Q: The target is a DUF3562 domain-containing protein from Mycolicibacterium, or possibly one domain of it: MTPTSEQRMIEQLLERLVATHPSVPSERVAEVVHAIHAQFDERPLREYVPLFVERSAKRELSQLSAVDA

The starting binder is a nanobody, numbered sequentially rather than by an antibody scheme: EVQLVESGGGVVQPGGSLRLSCAASGFTFSDYDMHWVRQAPGKGPEWVSSIDDEGRYIYYADSVKGRFTISRDNSKNTLYLQMNSLRPEDTALYYCARTDPDSLDDFENINAFDYSSQGTLVTVSS

The two are predicted to dock like this:
């Protein structure tokens, strides 16, 4: 995993999460994704970081969507 | 009760193919990342492949890349492993495992999984 490939995958998952959580403002979705992504800054093995970020972000955003509904 | 029940193992000649299935029950299958792990005789567990809950992120061990294909059917609560071009060194007990949702461990670490099946034996022999 290269840093450029990781950043591209984070950008792609952000676009997907914005589209799949329309009740959450896009700025809020970005805030959630970037905060979670930053938690992995000290991880030496990067291969799984995009999966871990998307899994954690989906869990948090689903909680936000349930409250807003 | 979480249950994972695998099938499809057997004896096959080198170059042959097998398809393993893992039927899940007792949990919402579509919420979990899933894995295949194998254990060759006299060796420790070896991670083989992983697939996320939606089939978007797919990973393989280098030893199986290009020969094995992981897939899932969330409508049937079933995980699959298609094994092609089988070699004698693929001989092992194969089992499926579910991600521990609280774990952020790399998949080569057995602590990444909270439940696994008992295993189905694959023997590649002439």
């Amino acid at each position: 995993m290269t840093p450029t490939s990781e950043q591209r995958m984070i950008e792609q998952l952000l676009e997907r999460l914005v589209a799949t959580h329309p009740s959450v403002p896009s700025e809020r979705v970005a805030e959630v994704v970037h905060a979670i992504h930053a938690q992995f800054d000290e991880r030496p093995l990067r291969e799984y970081v995009p999966l871990f970020v998307e899994r954690s972000a989906k869990r948090e955003l689903s909680q936000l969507s349930a409250v807003d509904a | 009760e979480v249950q994972l029940v695998e099938s499809g193992g057997g004896v096959v000649q080198p170059g042959g193919s097998l398809r393993l299935s893992c039927a899940a029950s007792g949990f919402t299958f579509s919420d979990y990342d899933m894995h295949w792990v194998r254990q060759a005789p006299g060796k420790g567990p070896e991670w083989v492949s992983s697939i996320d809950d939606e089939g978007r992120y797919i990973y393989y061990a280098d030893s199986v890349k290009g020969r094995f294909t992981i897939s899932r059917d969330n409508s049937k609560n079933t995980l699959y492993l298609q094994m092609n071009s089988l070699r004698p060194e693929d001989t092992a007990l194969y089992y499926c495992a579910r991600t521990d949702p609280d774990s952020l461990d790399d998949f080569e670490n057995i602590n990444a999984f909270d439940y696994s099946s008992q295993g189905t034996l694959v023997t590649v022999s002439s």

What is the site like?

A: It is mostly helical. The target offers hydrophobic side chains, including Phe40, Tyr48, Leu51 and Phe52, among charged ones such as Arg16, Arg43, Glu54, Arg55, Lys58 and Arg59. Both the structures and the changes in binding come from computer predictions, with nothing measured at the bench.

Q: What happens with lysine in place of the binder's Tyr57?

A: It brings a large predicted loss. Tyrosine lies against target Met9, Pro50, Leu51 and Glu54 and hydrogen-bonds to Arg16 and Glu54. The lysine design has no reliable placement, probably because a flexible, charged chain cannot replace that ring.

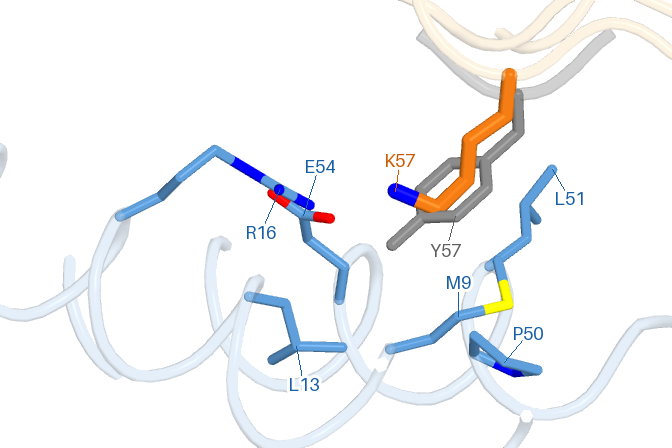
Lysine (orange) in place of Tyr57 (gray), overlaid on the earlier pose, with target Met9, Pro50, Leu51 and Glu54 in blue. Each close-up shows one of several predicted models, with close polar atoms joined by dashes; the text follows the consensus of the predictions, so the two can differ.

Q: And tyrosine in place of binder Arg56?

A: This is predicted to be tolerated, without a gain, so the starting design stays. Tyrosine gives up the salt bridge to target Glu54 but still touches target Arg16, now without a like charge. Those effects may cancel.

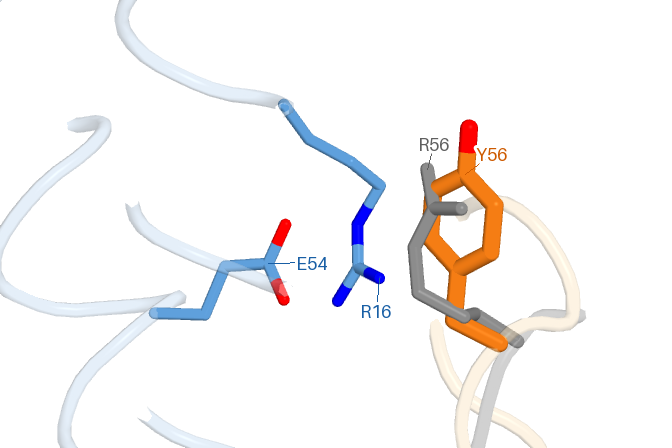
Tyrosine in place of Arg56, beside target Arg16 and Glu54.

Q: What about glutamate in place of Arg56?

A: That design scores far below the start and cannot be placed with confidence. Glutamate might complement target Arg16, but it may also repel target Glu54, the arginine's former partner.

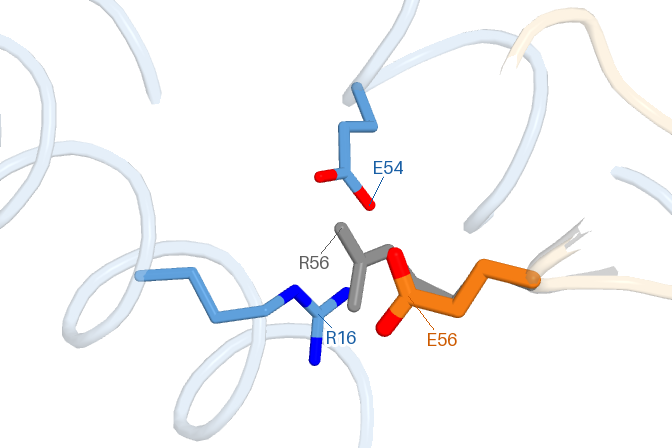
Glutamate in place of Arg56, overlaid on the earlier pose near target Arg16 and Glu54.

Q: How does tryptophan in place of binder Thr99 fare?

A: It is predicted to weaken binding greatly. Threonine only grazes target Arg55, and with tryptophan the pose becomes uncertain. There may be no room for so large a ring.

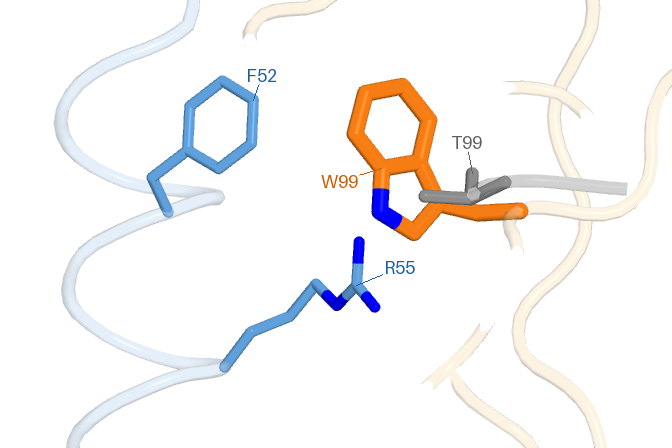
Tryptophan in place of Thr99, with target Phe52 and Arg55.

Q: What does tyrosine in place of binder Leu104 do?

A: It gives a predicted gain and is carried forward. Tyrosine preserves the packing against target Phe40 and Phe52 and the backbone hydrogen bond to Arg43, and adds a hydrogen bond to target Ser56. Either the ring or its hydroxyl could be responsible.

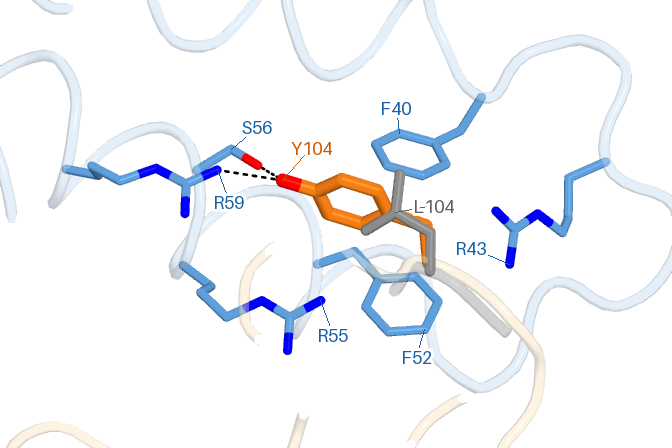
Tyrosine in place of Leu104, among target Phe40, Arg43, Phe52 and Ser56.

Q: And aspartate in place of binder Glu108?

A: This scores far below the best design so far. Glutamate hydrogen-bonds to target Tyr48, whereas aspartate yields no dependable pose. The charge is unchanged, which suggests that reach matters.

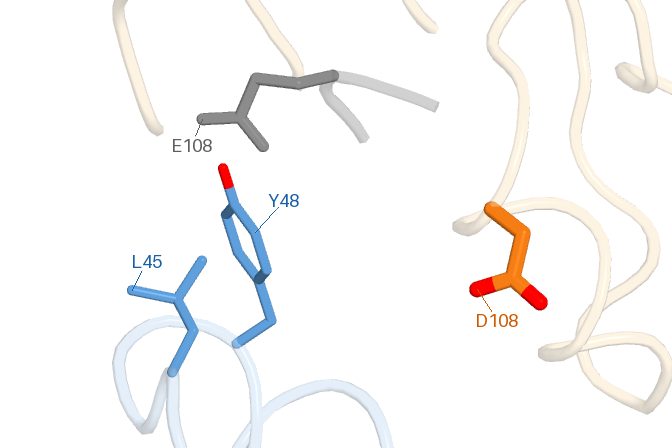
Aspartate in place of Glu108, overlaid on the earlier pose near target Leu45 and Tyr48.

Q: What about arginine in place of binder Tyr57?

A: It is predicted to be very damaging. As with lysine, no trustworthy complex emerges. The patch around target Met9, Pro50 and Leu51 seems to suit an aromatic ring better than a long, positive chain.

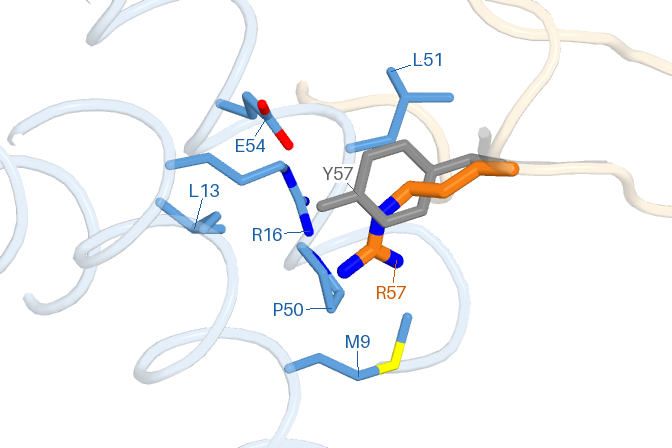
Arginine in place of Tyr57, overlaid on the earlier pose near target Met9, Pro50 and Leu51.

Q: Suppose the binder has phenylalanine in place of Tyr104?

A: The design scores about level, and tyrosine stays. Phenylalanine loses the hydrogen bond to target Ser56 but keeps the contacts with Phe40, Phe52 and Arg43. The ring, then, probably accounts for the advantage over leucine.

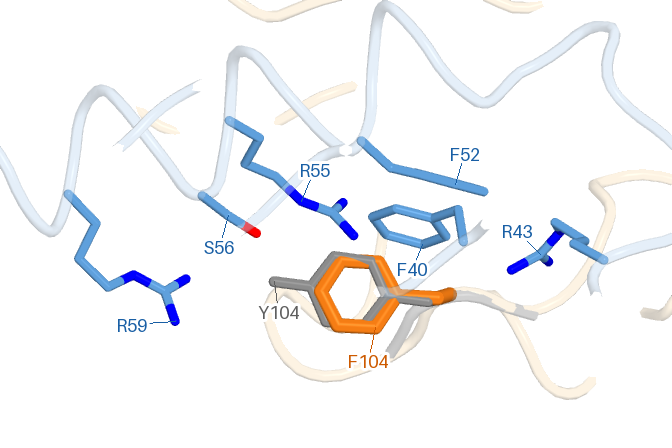
Phenylalanine in place of Tyr104, among target Phe40, Phe52 and Ser56.

Q: With Tyr104 present, how does glutamate in place of binder Arg56 fare?

A: It is again a predicted loss. Arginine sits near the like charges of target Arg16 and Lys58 but pairs with target Glu54. Glutamate leaves the pose unresolved, consistent with repulsion from that acid.

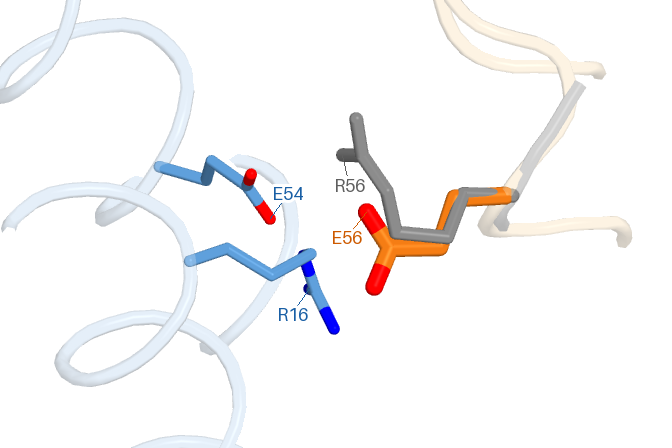
Glutamate in place of Arg56, laid onto the earlier pose beside target Arg16 and Glu54.

Q: And glutamate in place of binder Pro101?

A: Predicted binding weakens sharply. Proline's backbone hydrogen-bonds to target Arg59, and the substitution leaves no convincing pose. Proline's rigidity may hold the loop in shape.

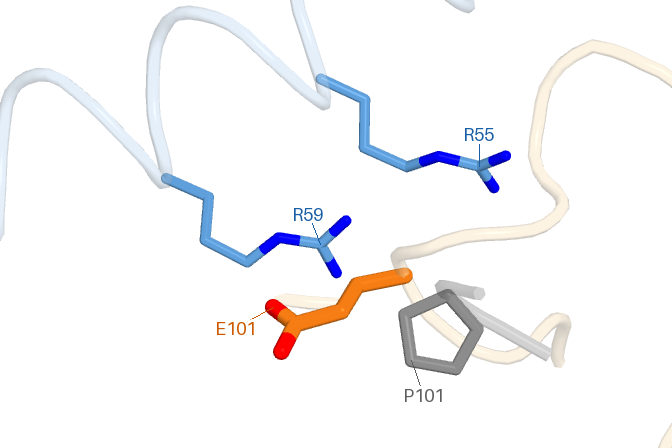
Glutamate in place of Pro101, overlaid on the earlier pose near target Arg55 and Arg59.

Q: What comes of glycine in place of binder Ser103?

A: A large predicted loss. Serine hydrogen-bonds to target Arg55 through its backbone, which glycine could also do, yet the placement becomes unreliable. Added loop flexibility is one possible cause.

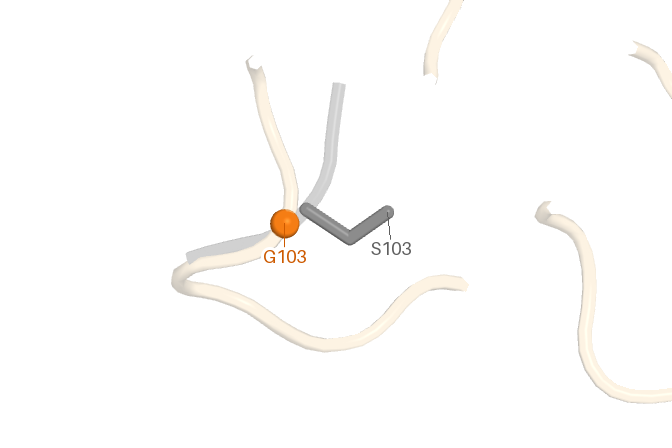
Glycine in place of Ser103, with no target residue near enough to draw.

Q: How about glutamate in place of binder Asp53?

A: It scores far below the best design so far. Aspartate forms a salt bridge with target Lys58, while glutamate gives no settled pose. The longer side chain may put its charge in an unsuitable spot.

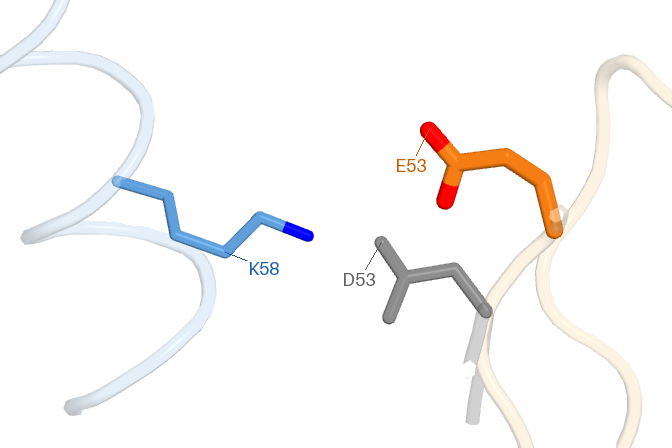
Glutamate in place of Asp53, beside target Lys58.

Q: And leucine in place of Asp53?

A: This is predicted to strengthen binding greatly, making it the best design so far. Leucine abandons the salt bridge to target Lys58 and only brushes Arg55. Elsewhere, binder Pro101 gains packing against target Arg55, and binder Glu108 a backbone hydrogen bond to target Tyr48. Binder Ser103 loses its bond to target Arg55, and binder Phe107 its contact with target Phe52. Leucine's own contacts do not explain the gain; removing the charge may let the interface settle differently.

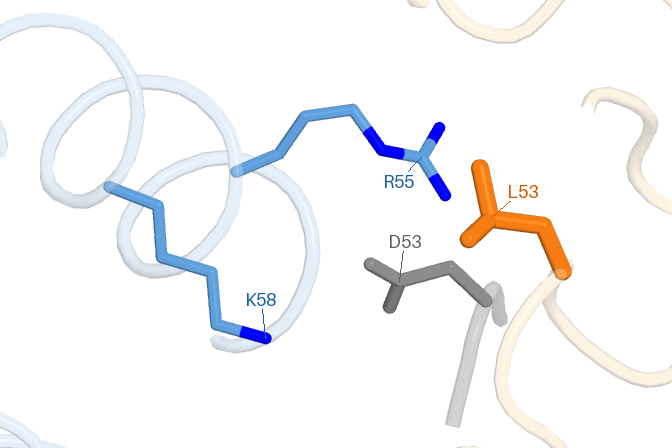
Leucine in place of Asp53, with target Arg55 and Lys58.

Q: What happens with tryptophan in place of binder Asp105?

A: The substitution is predicted to be highly damaging. Aspartate lightly touches target Arg43 and Phe52, and tryptophan only skims Phe52. However, binder Tyr104 loses a hydrogen bond to target Arg59, binder Asp106 its salt bridge to target Arg43, and binder Glu108 its backbone bond to target Tyr48. The bulk may distort the loop.

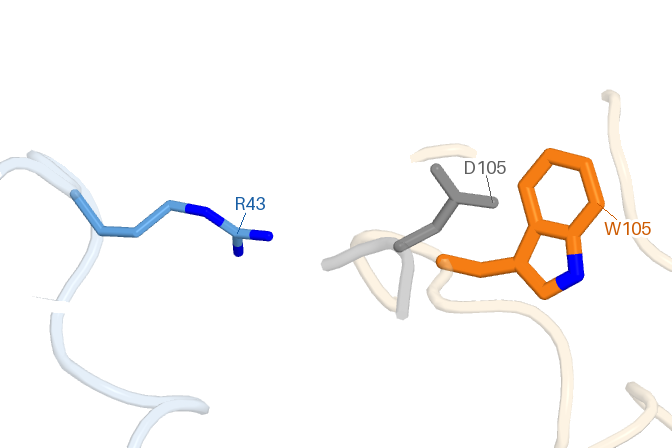
Tryptophan in place of Asp105, beside target Arg43.

Q: And threonine in place of binder Asp106?

A: That scores below the best design so far. Aspartate pairs with target Arg43 and rests against Leu45 and Tyr48; neutral threonine keeps only Tyr48. Among other shifts, binder Tyr104 loses its contacts with target Phe40 and Arg43, so the salt bridge may help anchor the loop.

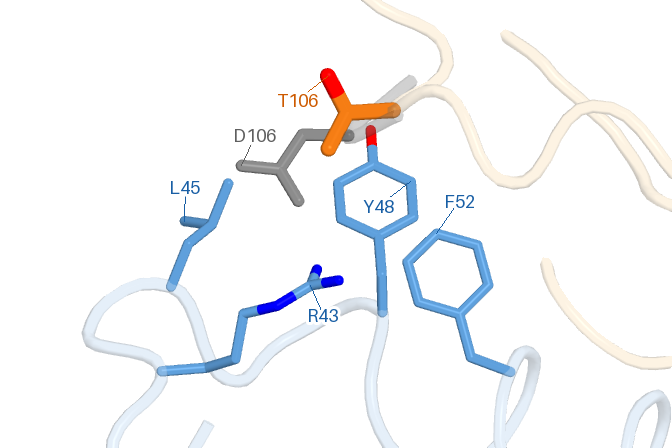
Threonine in place of Asp106, with target Arg43, Leu45 and Tyr48.

Q: What does leucine in place of binder Phe107 do?

A: It causes a large predicted loss. Phenylalanine nestles against target Tyr48 and Leu51, and the leucine design cannot be positioned reliably. Being hydrophobic is apparently not enough without the broad ring.

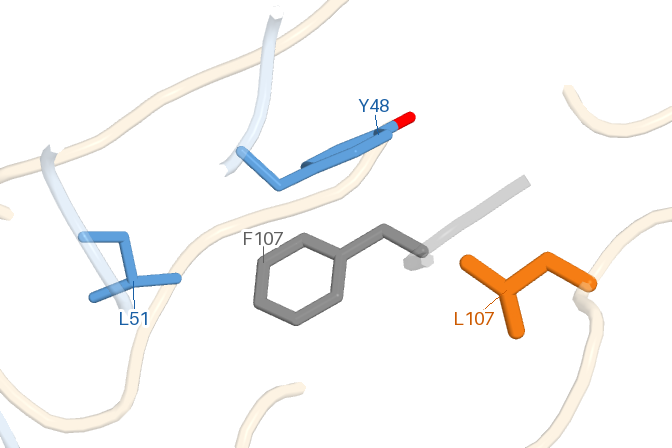
Leucine in place of Phe107, overlaid on the earlier pose near target Tyr48 and Leu51.

Q: What about aspartate in place of binder Pro101?

A: Binding is predicted to be much weaker. Proline now meets target Arg55 through packing and a backbone hydrogen bond, while aspartate leaves the pose in doubt. Both acids fare poorly despite nearby target arginines, suggesting that shape outweighs charge pairing here.

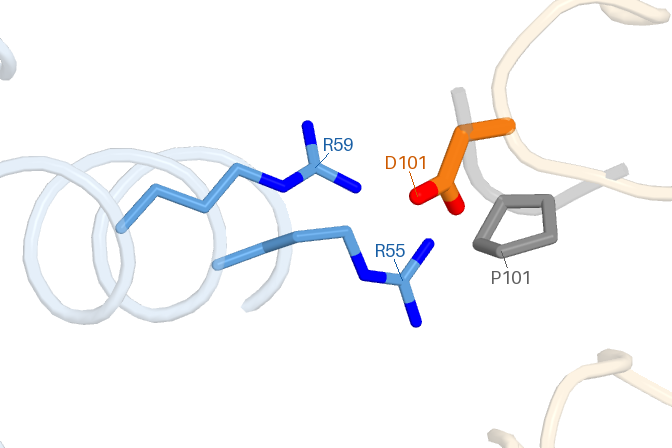
Aspartate in place of Pro101, overlaid on the earlier pose near target Arg55 and Arg59.

Q: How does isoleucine in place of binder Phe113 fare?

A: It is predicted to be advantageous and is kept. Neither residue makes a lasting contact with the target, so the contacts leave this gain unexplained.

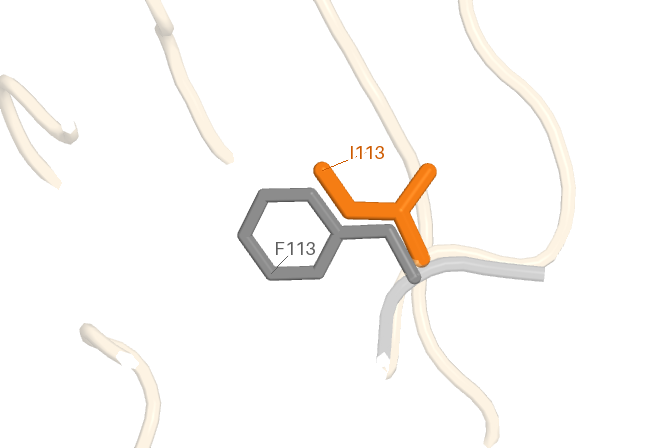
Isoleucine in place of Phe113, with no target residue near enough to draw.

Q: And leucine in place of binder Tyr59?

A: The design scores far below the best design so far. Leucine still lies against target Glu47 and Tyr48 but lacks tyrosine's hydrogen bond to the Glu47 backbone. Binder Tyr104 also loses contacts with target Phe40, Arg43 and Arg55, so Tyr59 may help orient the whole binder.

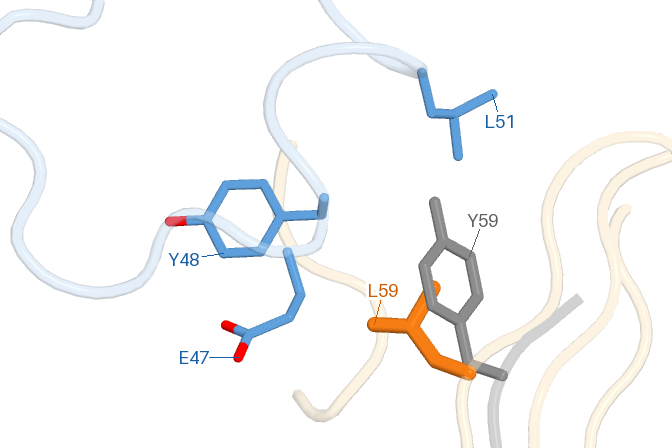
Leucine in place of Tyr59, with target Glu47, Tyr48 and Leu51.

Q: Which design is best overall?

A: The one carrying Leu53, Tyr104 and Ile113, which scores far above the start and has a confidently predicted interface. Its sequence is: EVQLVESGGGVVQPGGSLRLSCAASGFTFSDYDMHWVRQAPGKGPEWVSSIDLEGRYIYYADSVKGRFTISRDNSKNTLYLQMNSLRPEDTALYYCARTDPDSYDDFENINAIDYSSQGTLVTVSS

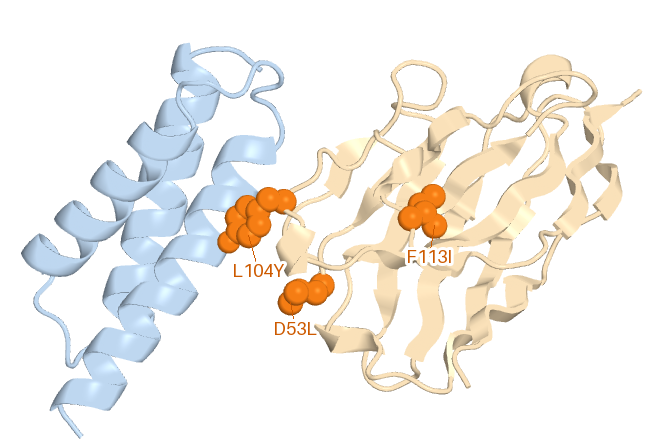
The whole final complex, with the target pale blue, the binder pale orange and the side chains that differ from the start as orange spheres.

Q: So what does this target want from a binder?

A: The predictions favor aromatic rings on its hydrophobic patches: binder Tyr57 on target Met9, Pro50 and Leu51; binder Phe107 on target Tyr48 and Leu51; and tyrosine or phenylalanine at binder position 104 on target Phe40 and Phe52. They also favor well-placed polar groups, with binder Tyr59, Asp106 and Glu108 reaching target Glu47, Arg43 and Tyr48, respectively. Binder Asp33, Glu54 and Asp102 form modelled salt bridges with target Arg55, Lys58 and Arg59, though no substitution tests them.

Within the binder, the predictions favor keeping Pro101 and Ser103, with leucine at 53, isoleucine at 113, and arginine or tyrosine at 56. They argue against positive chains at 57, acids at 53, 56 or 101, tryptophan at 99 or 105, leucine at 59 or 107, threonine at 106 and a shorter acid at 108.